Scientist: The binder covers a target surface made of two helical stretches, neighbouring strands and loops. The target is a PD-(D/E)XK nuclease superfamily protein from Sphingobacteriaceae.

Its sequence is: MHEYKTDNIRSWLEESLRSLAFADQILLERRVKEECINHRLARFLELCYPSVFHDEFPANLDIDLEYNKNVNEGAKMLEIENGVLISIRPDIIVHHRLNNSSNILAVEAKLDYLRPGDRIKLSGLVKEPYNYLYSVGISYLPEKKYFRVMLCSRDNEAFLFDVDKI

The starting minibinder, our first template, is: GDRDRDRDRDRRERNRTPDDIRAEFRAKAADQLTRIANAYAKLSEAVRNGASTRLIDILATLLGIALGILPALYELYKAELAQ

Computed backbone of the complex, before any changes:
């Protein structure tokens, strides 16, 4: 069983974002839709995995975009204060397609800064019933020389860091 | 907040002396050279061990990206010194 330590997840994100910034600079500069940038990020997450984890991307895992369905055919729901449920839709997930037994990473990405509500979503994704090992918020920030990243796990406070584009 | 953090970061970047800019470039270039060396080592090991063509293509692509980042970093450094 492969172990996903926080330092390795951070390195994976950094390498993927640095590669995205170099290879796809035009997308960032031209302010294309977030979905286009997300597609390229998902590609680099798959591409960079072997370099960071010293192993090919596992055959039993997939990277999916805009996945909003629990394995049991319901939309993924996040319980917030007072028992209220809201629908969540991570932009990118790394998981088993058919179940939640290997929920590795959930990504919320946008062009601008994360809002307080985004932090609540990220925190909820690493808890039952979703149990992602990690959730991450990424601000692409087309006019800045860096990406801003908020990395969350169940056991640690959210960690905020920047990834220089060059 | 994020906007306060950005304001502080932007101020620090504007207030850098030429010596600060040179020191930042040296640190980033050294880091990038280390990343290039690691990418080379991973590709070399994969070739030596008879890894699949798919894995070799992936590692070669990543090495190419790492190699390309270094000149891009140098161009940014030159632009920052010229301002």
């Amino acid at each position: 069983m492969h172990e996903y330590k926080t330092d390795n997840i951070r390195s994976w994100l950094e390498e993927s974002l640095r590669s995205l910034a170099f290879a796809d600079q035009i997308l960032l500069e031209r302010r294309v839709k977030e979905e286009c940038i997300n597609h390229r990020l998902a590609r680099f997450l798959e591409l960079c995995y072997p370099s960071v984890f010293h192993d090919e991307f596992p055959a039993n895992l997939d990277i999916d975009l805009e996945y909003n369905k629990n394995v049991n055919e319901g939309a993924k729901m996040l319980e917030i204060e007072n028992g209220v449920l809201i629908s969540i839709r991570p932009d990118i997930i790394v998981h088993h397609r058919l179940n939640n037994s290997s929920n590795i990473l959930a990504v919320e990405a946008k062009l601008d800064y994360l809002r307080p509500g985004d932090r609540i979503k990220l925190s909820g994704l690493v808890k039952e019933p979703y149990n992602y090992l990690y959730s991450v918020g990424i601000s692409y920030l087309p006019e800045k020389k860096y990406f801003r990243v908020m990395l969350c796990s169940r056991d640690n406070e959210a960690f905020l860091f920047d990834v220089d584009k060059i | 907040g994020d906007r306060d953090r950005d304001r502080d970061r932007d101020r620090r970047e504007r207030n850098r002396t030429p010596d600060d800019i040179r020191a930042e470039f040296r640190a980033k270039a050294a880091d990038q050279l280390t990343r290039i060396a690691n990418a080379y080592a991973k590709l070399s090991e994969a070739v030596r061990n008879g890894a699949s063509t798919r894995l070799i293509d992936i590692l070669a692509t990543l090495l190419g990206i790492a190699l390309g980042i270094l000149p891009a970093l140098y161009e940014l450094y030159k632009a920052e010194l010229a301002q």

Colleague: Every structure and binding outcome here is computed, and none comes from an assay. Each round alters the template, meaning the best design so far.

Scientist: The first round pairs L62R with A72S. In binder helix 3, L62 rests against target C48, and A72 against I166. Does the pair reduce binding?

Colleague: No, predicted binding holds, and the template stays. R62 forms a salt bridge with target E15 and a hydrogen bond to S19, while S72 only grazes the target. Binder K42 loses its hold on S51, so gains and losses may cancel.

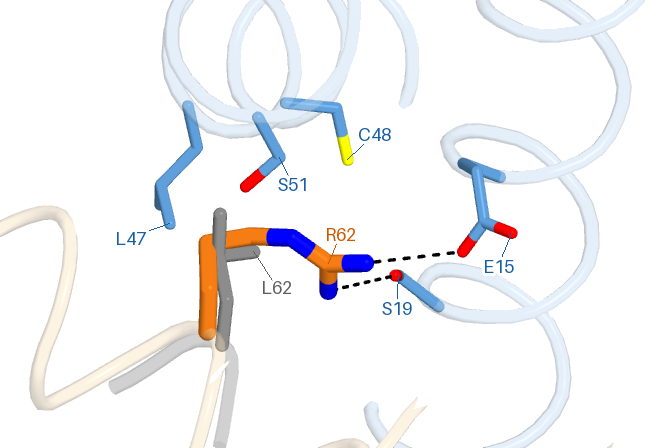
L62R near target E15, S19, L47, C48 and S51, with the old side chain gray, the new one orange and target residues blue. Here and below, any dashes link polar atoms that lie close in one sampled model; the description keeps to bonds found in a majority of the models.

Scientist: Also in helix 3, L55 lies against target P50 and E56, and I65 against S19 and F22. Hypothetically, would L55F with I65P make binding worse or better?

Colleague: Far worse, by prediction. F55 adds target D55, while P65 keeps only F22. Proline probably distorts the helix, though its effect isn't isolated.

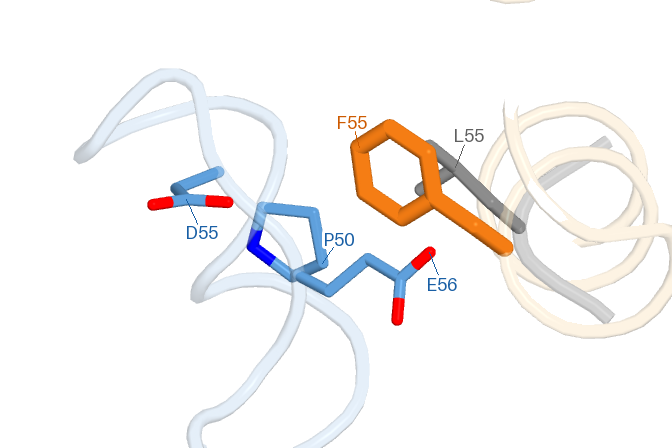
L55F beside target P50, D55 and E56.

Scientist: Now L55M alone, at that same contact with P50 and E56. True or false: it binds less tightly than the template.

Colleague: False; modelled binding is roughly equal, so leucine stays. Methionine keeps both partners and adds target D55, suggesting that another flexible, nonpolar side chain serves as well.

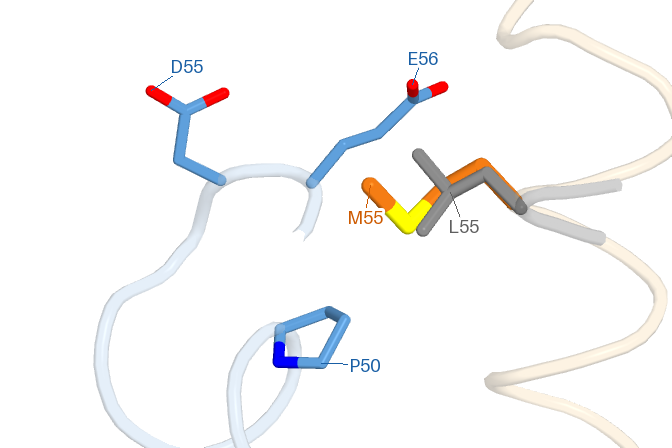
L55M beside target P50, D55 and E56.

Scientist: I69, further along helix 3, sits against target F22. Say whether I69S hurts or helps.

Colleague: It hurts predicted binding. Serine still meets F22 but probably covers less of the ring. Binder Q32 also loses its hydrogen bond to target R18.

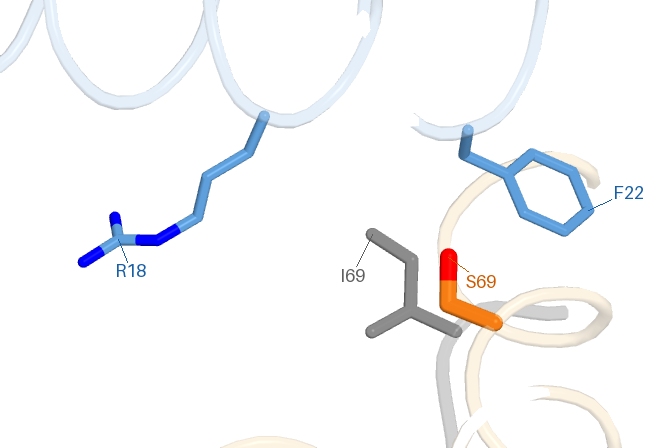
I69S with target R18 and F22.

Scientist: Identify the impact of L55R with I69W, replacing the leucine on target P50 and E56 and the isoleucine on F22.

Colleague: Computed binding strength decreases. R55 makes a salt bridge with E56 but leaves P50, and W69 spreads over target R18, F22, K165 and I166. Lost nonpolar packing or an awkwardly bulky ring could be responsible.

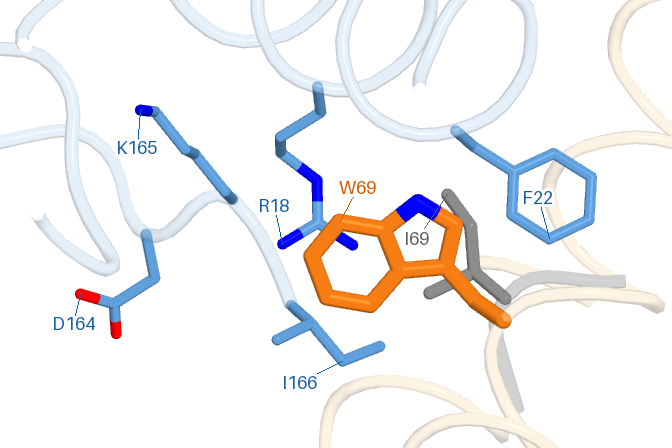
I69W among target R18, F22, D164, K165 and I166.

Scientist: In binder helix 2, K28 pairs with target D164, and R35 pairs with E15 while lying against the like-charged R18. Does the K28V, R35Q variant lose affinity?

Colleague: Yes, much of its predicted affinity is lost, and no reliable bound arrangement emerges. Neither replacement carries a charge, so at least one of those salt bridges probably matters.

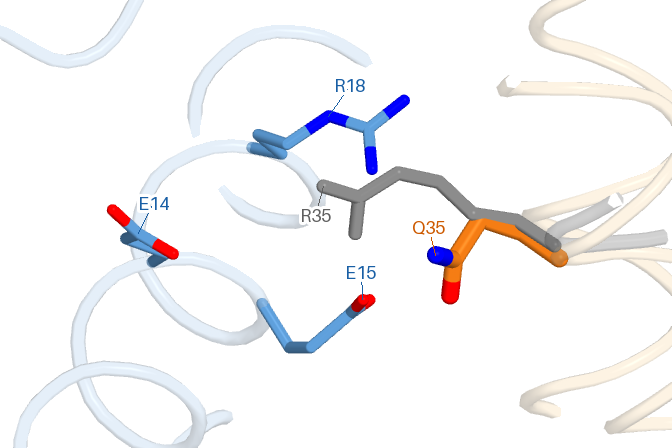
R35Q with target E14, E15 and R18.

Scientist: Does I69V, trimming the isoleucine that touches target F22, reduce binding?

Colleague: Yes, it reduces modelled binding. Valine still touches F22, so the partner is unchanged. Like serine, it may be too short to fit snugly.

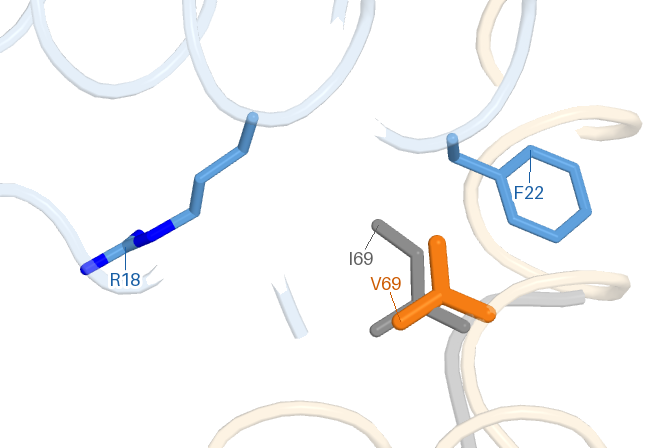
I69V with target R18 and F22.

Scientist: Would L62F, replacing the leucine against target C48, make binding worse or better?

Colleague: Better, as predicted, and it becomes the template. F62 contacts both C48 and S51. Nearby, binder I58 gains P50, T61 gains L47, and K42 moves its side-chain hydrogen bond from S51 to H54. The broad ring plausibly fills this patch more fully.

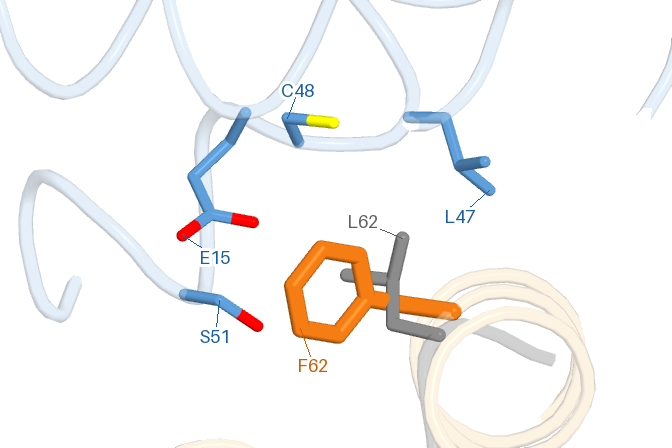
L62F among target E15, L47, C48 and S51.

Scientist: Next come F62D and L73I. F62 covers target C48 and S51, and L73, in helix 3, touches I166. True or false: this variant binds less tightly.

Colleague: True, it is expected to bind far less tightly. I73 keeps I166, but D62 hardly reaches the target. Leucine, arginine and phenylalanine all lie against C48, so a short acid's failure to cover it is the likelier cause.

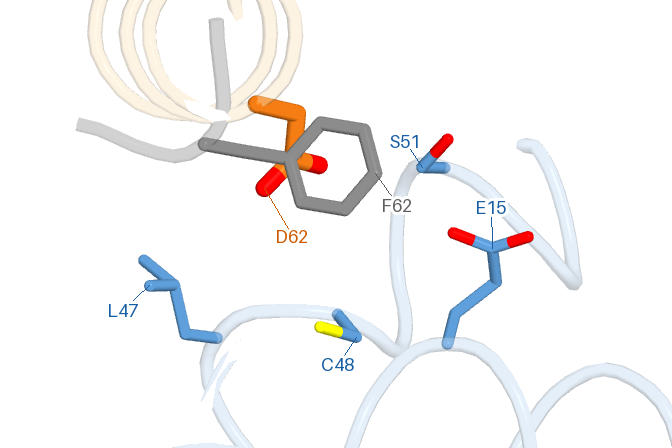
F62D among target E15, L47, C48 and S51.

Scientist: D6, in binder helix 1, hydrogen-bonds to target Y113 and Y146 and pairs with R148. I65 touches S19, F22 and F44. Say whether D6F with I65L hurts or helps.

Colleague: The pair hurts in the prediction. F6 lies along target R148, L160, F161 and D162, with a backbone hydrogen bond to R148. Binder D2 loses its R148 salt bridge, and L65 drops S19. The new packing may not repay the lost polar network.

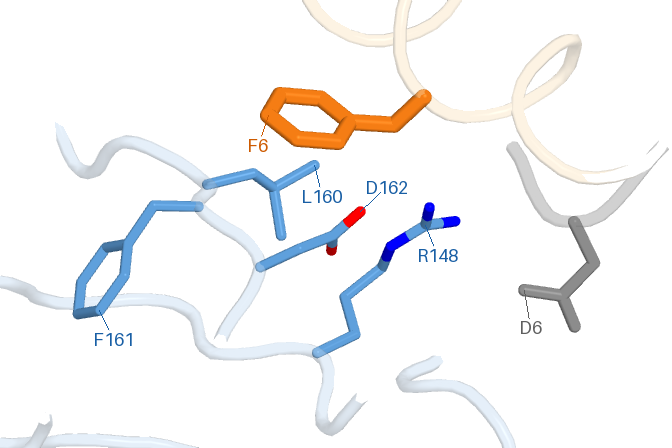
D6F near target R148, L160, F161 and D162, with the old binder laid onto the new pose.

Scientist: R5, in helix 1, lies against target R148 and L160 and pairs with D162. G68, in helix 3, just brushes F22. Identify the impact of R5M with G68F.

Colleague: Predicted binding strength decreases sharply. M5 keeps the packing but loses the charge pair, and F68 presses on F22. The salt bridges from binder D2 to R148 and R54 to E46 also vanish. Perhaps the ring displaces the binder, but either substitution could contribute.

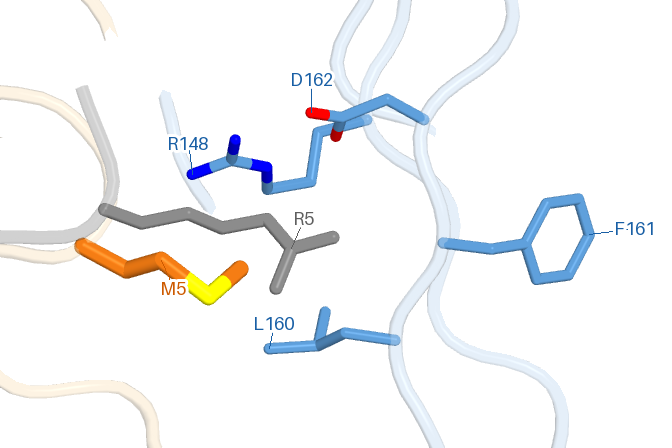
R5M beside target R148, L160, F161 and D162.

Scientist: E13, in helix 1, only skims target K145. Does the E13D variant lose affinity?

Colleague: Yes, computed affinity is lost. The shorter D13 has no stable partner, though so faint a contact hardly explains the drop. Aspartate's weaker preference for helices might.

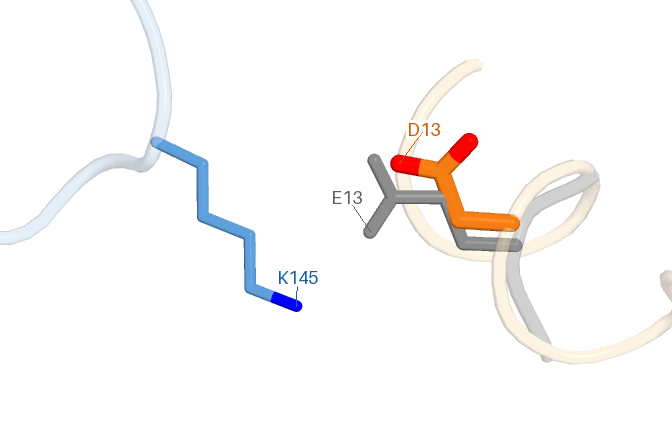
E13D near target K145.

Scientist: K42, in helix 2, touches and hydrogen-bonds to target H54. I58, in helix 3, rests on L47 and P50. Does K42R with I58D reduce binding?

Colleague: No, it increases predicted binding, and both join the template. R42 lies against H54, while D58 keeps L47 and forms a salt bridge with target R43. Binder F62 also reaches E15. The new charge pair may help, but neither substitution is tested alone.

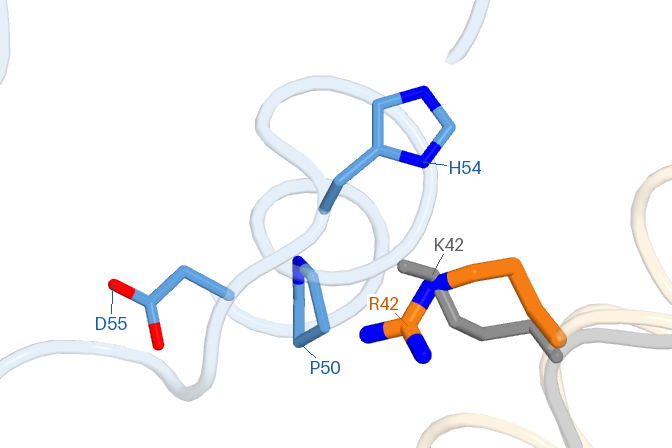
K42R near target P50, H54 and D55.

Scientist: D8, in helix 1, has no lasting target contact, and I69 still sits on F22. Would D8E with I69Q be worse or better?

Colleague: Better in the model, so both carry forward. Q69 keeps F22 and hydrogen-bonds to the backbone of target R18. Glutamine may offer reach that serine and valine lack, without tryptophan's bulk. E8 has no steady partner but could stabilize its helix, so credit remains uncertain.

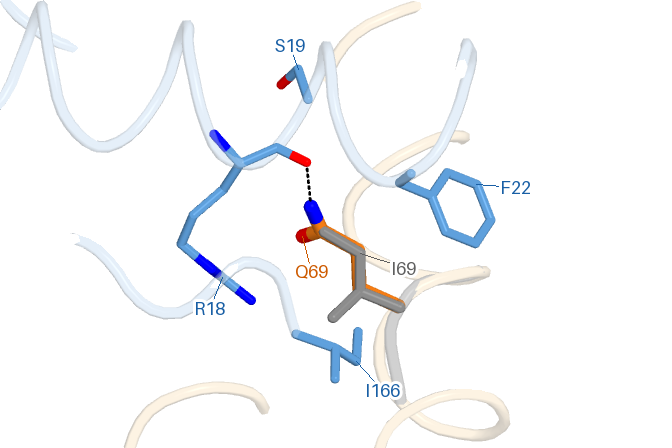
I69Q among target R18, S19, F22 and I166.

Scientist: R9, in helix 1, lies on target Y146 and pairs with D162 and D164. L55 touches P50 and E56. True or false: R9D with L55K binds less tightly.

Colleague: True, far less tightly by prediction. D9 pairs with target R148 but sits near the like-charged D162, and binder D2 loses its own R148 bridge. K55 leaves P50, as arginine did. Charge repulsion and lost packing may both contribute.

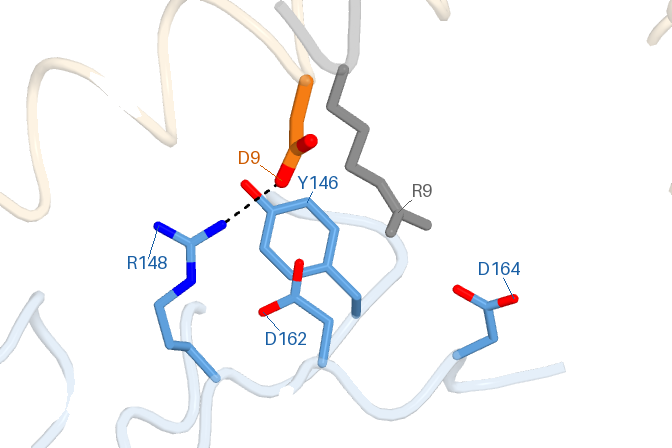
R9D among target Y146, R148, D162 and D164.

Scientist: Which design comes out best overall?

Colleague: The one carrying D8E, K42R, I58D, L62F and I69Q. It is predicted to bind far better than the start, with a confidently modelled interface.

Its sequence is: GDRDRDRERDRRERNRTPDDIRAEFRAKAADQLTRIANAYARLSEAVRNGASTRLIDDLATFLGIALGQLPALYELYKAELAQ

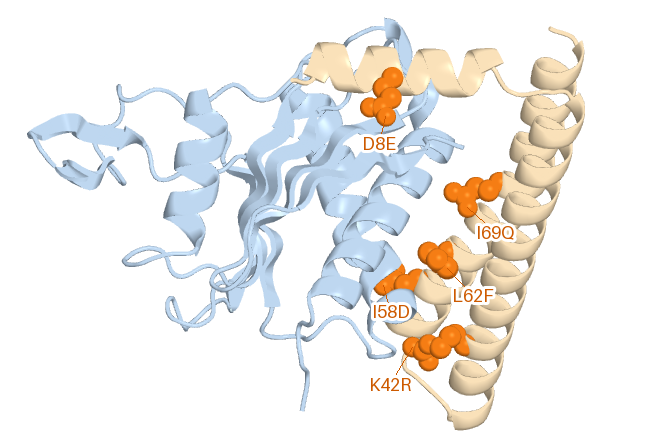
The final complex, with the target pale blue, the binder pale orange and side chains that differ from the start as orange spheres.

Scientist: What does this target want from a binder?

Colleague: The predictions favor matched charges beside well-fitted packing. In binder helix 1, that means acids at 2 and 6 facing target R148, and arginines at 5 and 9 facing D162, with R9 also reaching D164. Helix 2 supplies K28 for target D164, R35 for E15 and R42 against H54.

In helix 3, they favor leucine or methionine at 55 on target P50, phenylalanine at 62 over C48 and S51, isoleucine at 65 on S19 and F44, and glutamine at 69 spanning F22 and the R18 backbone. Aspartate suits 58 beside L47, although its R43 bridge is absent from the final model.

They disfavor serine or valine at 69 and aspartate at 13. With less certainty, since these substitutions come in pairs, avoid proline at 65, aspartate at 62, positive charge at 55, large rings at 68 or 69, and removing or reversing the paired charges of helices 1 and 2.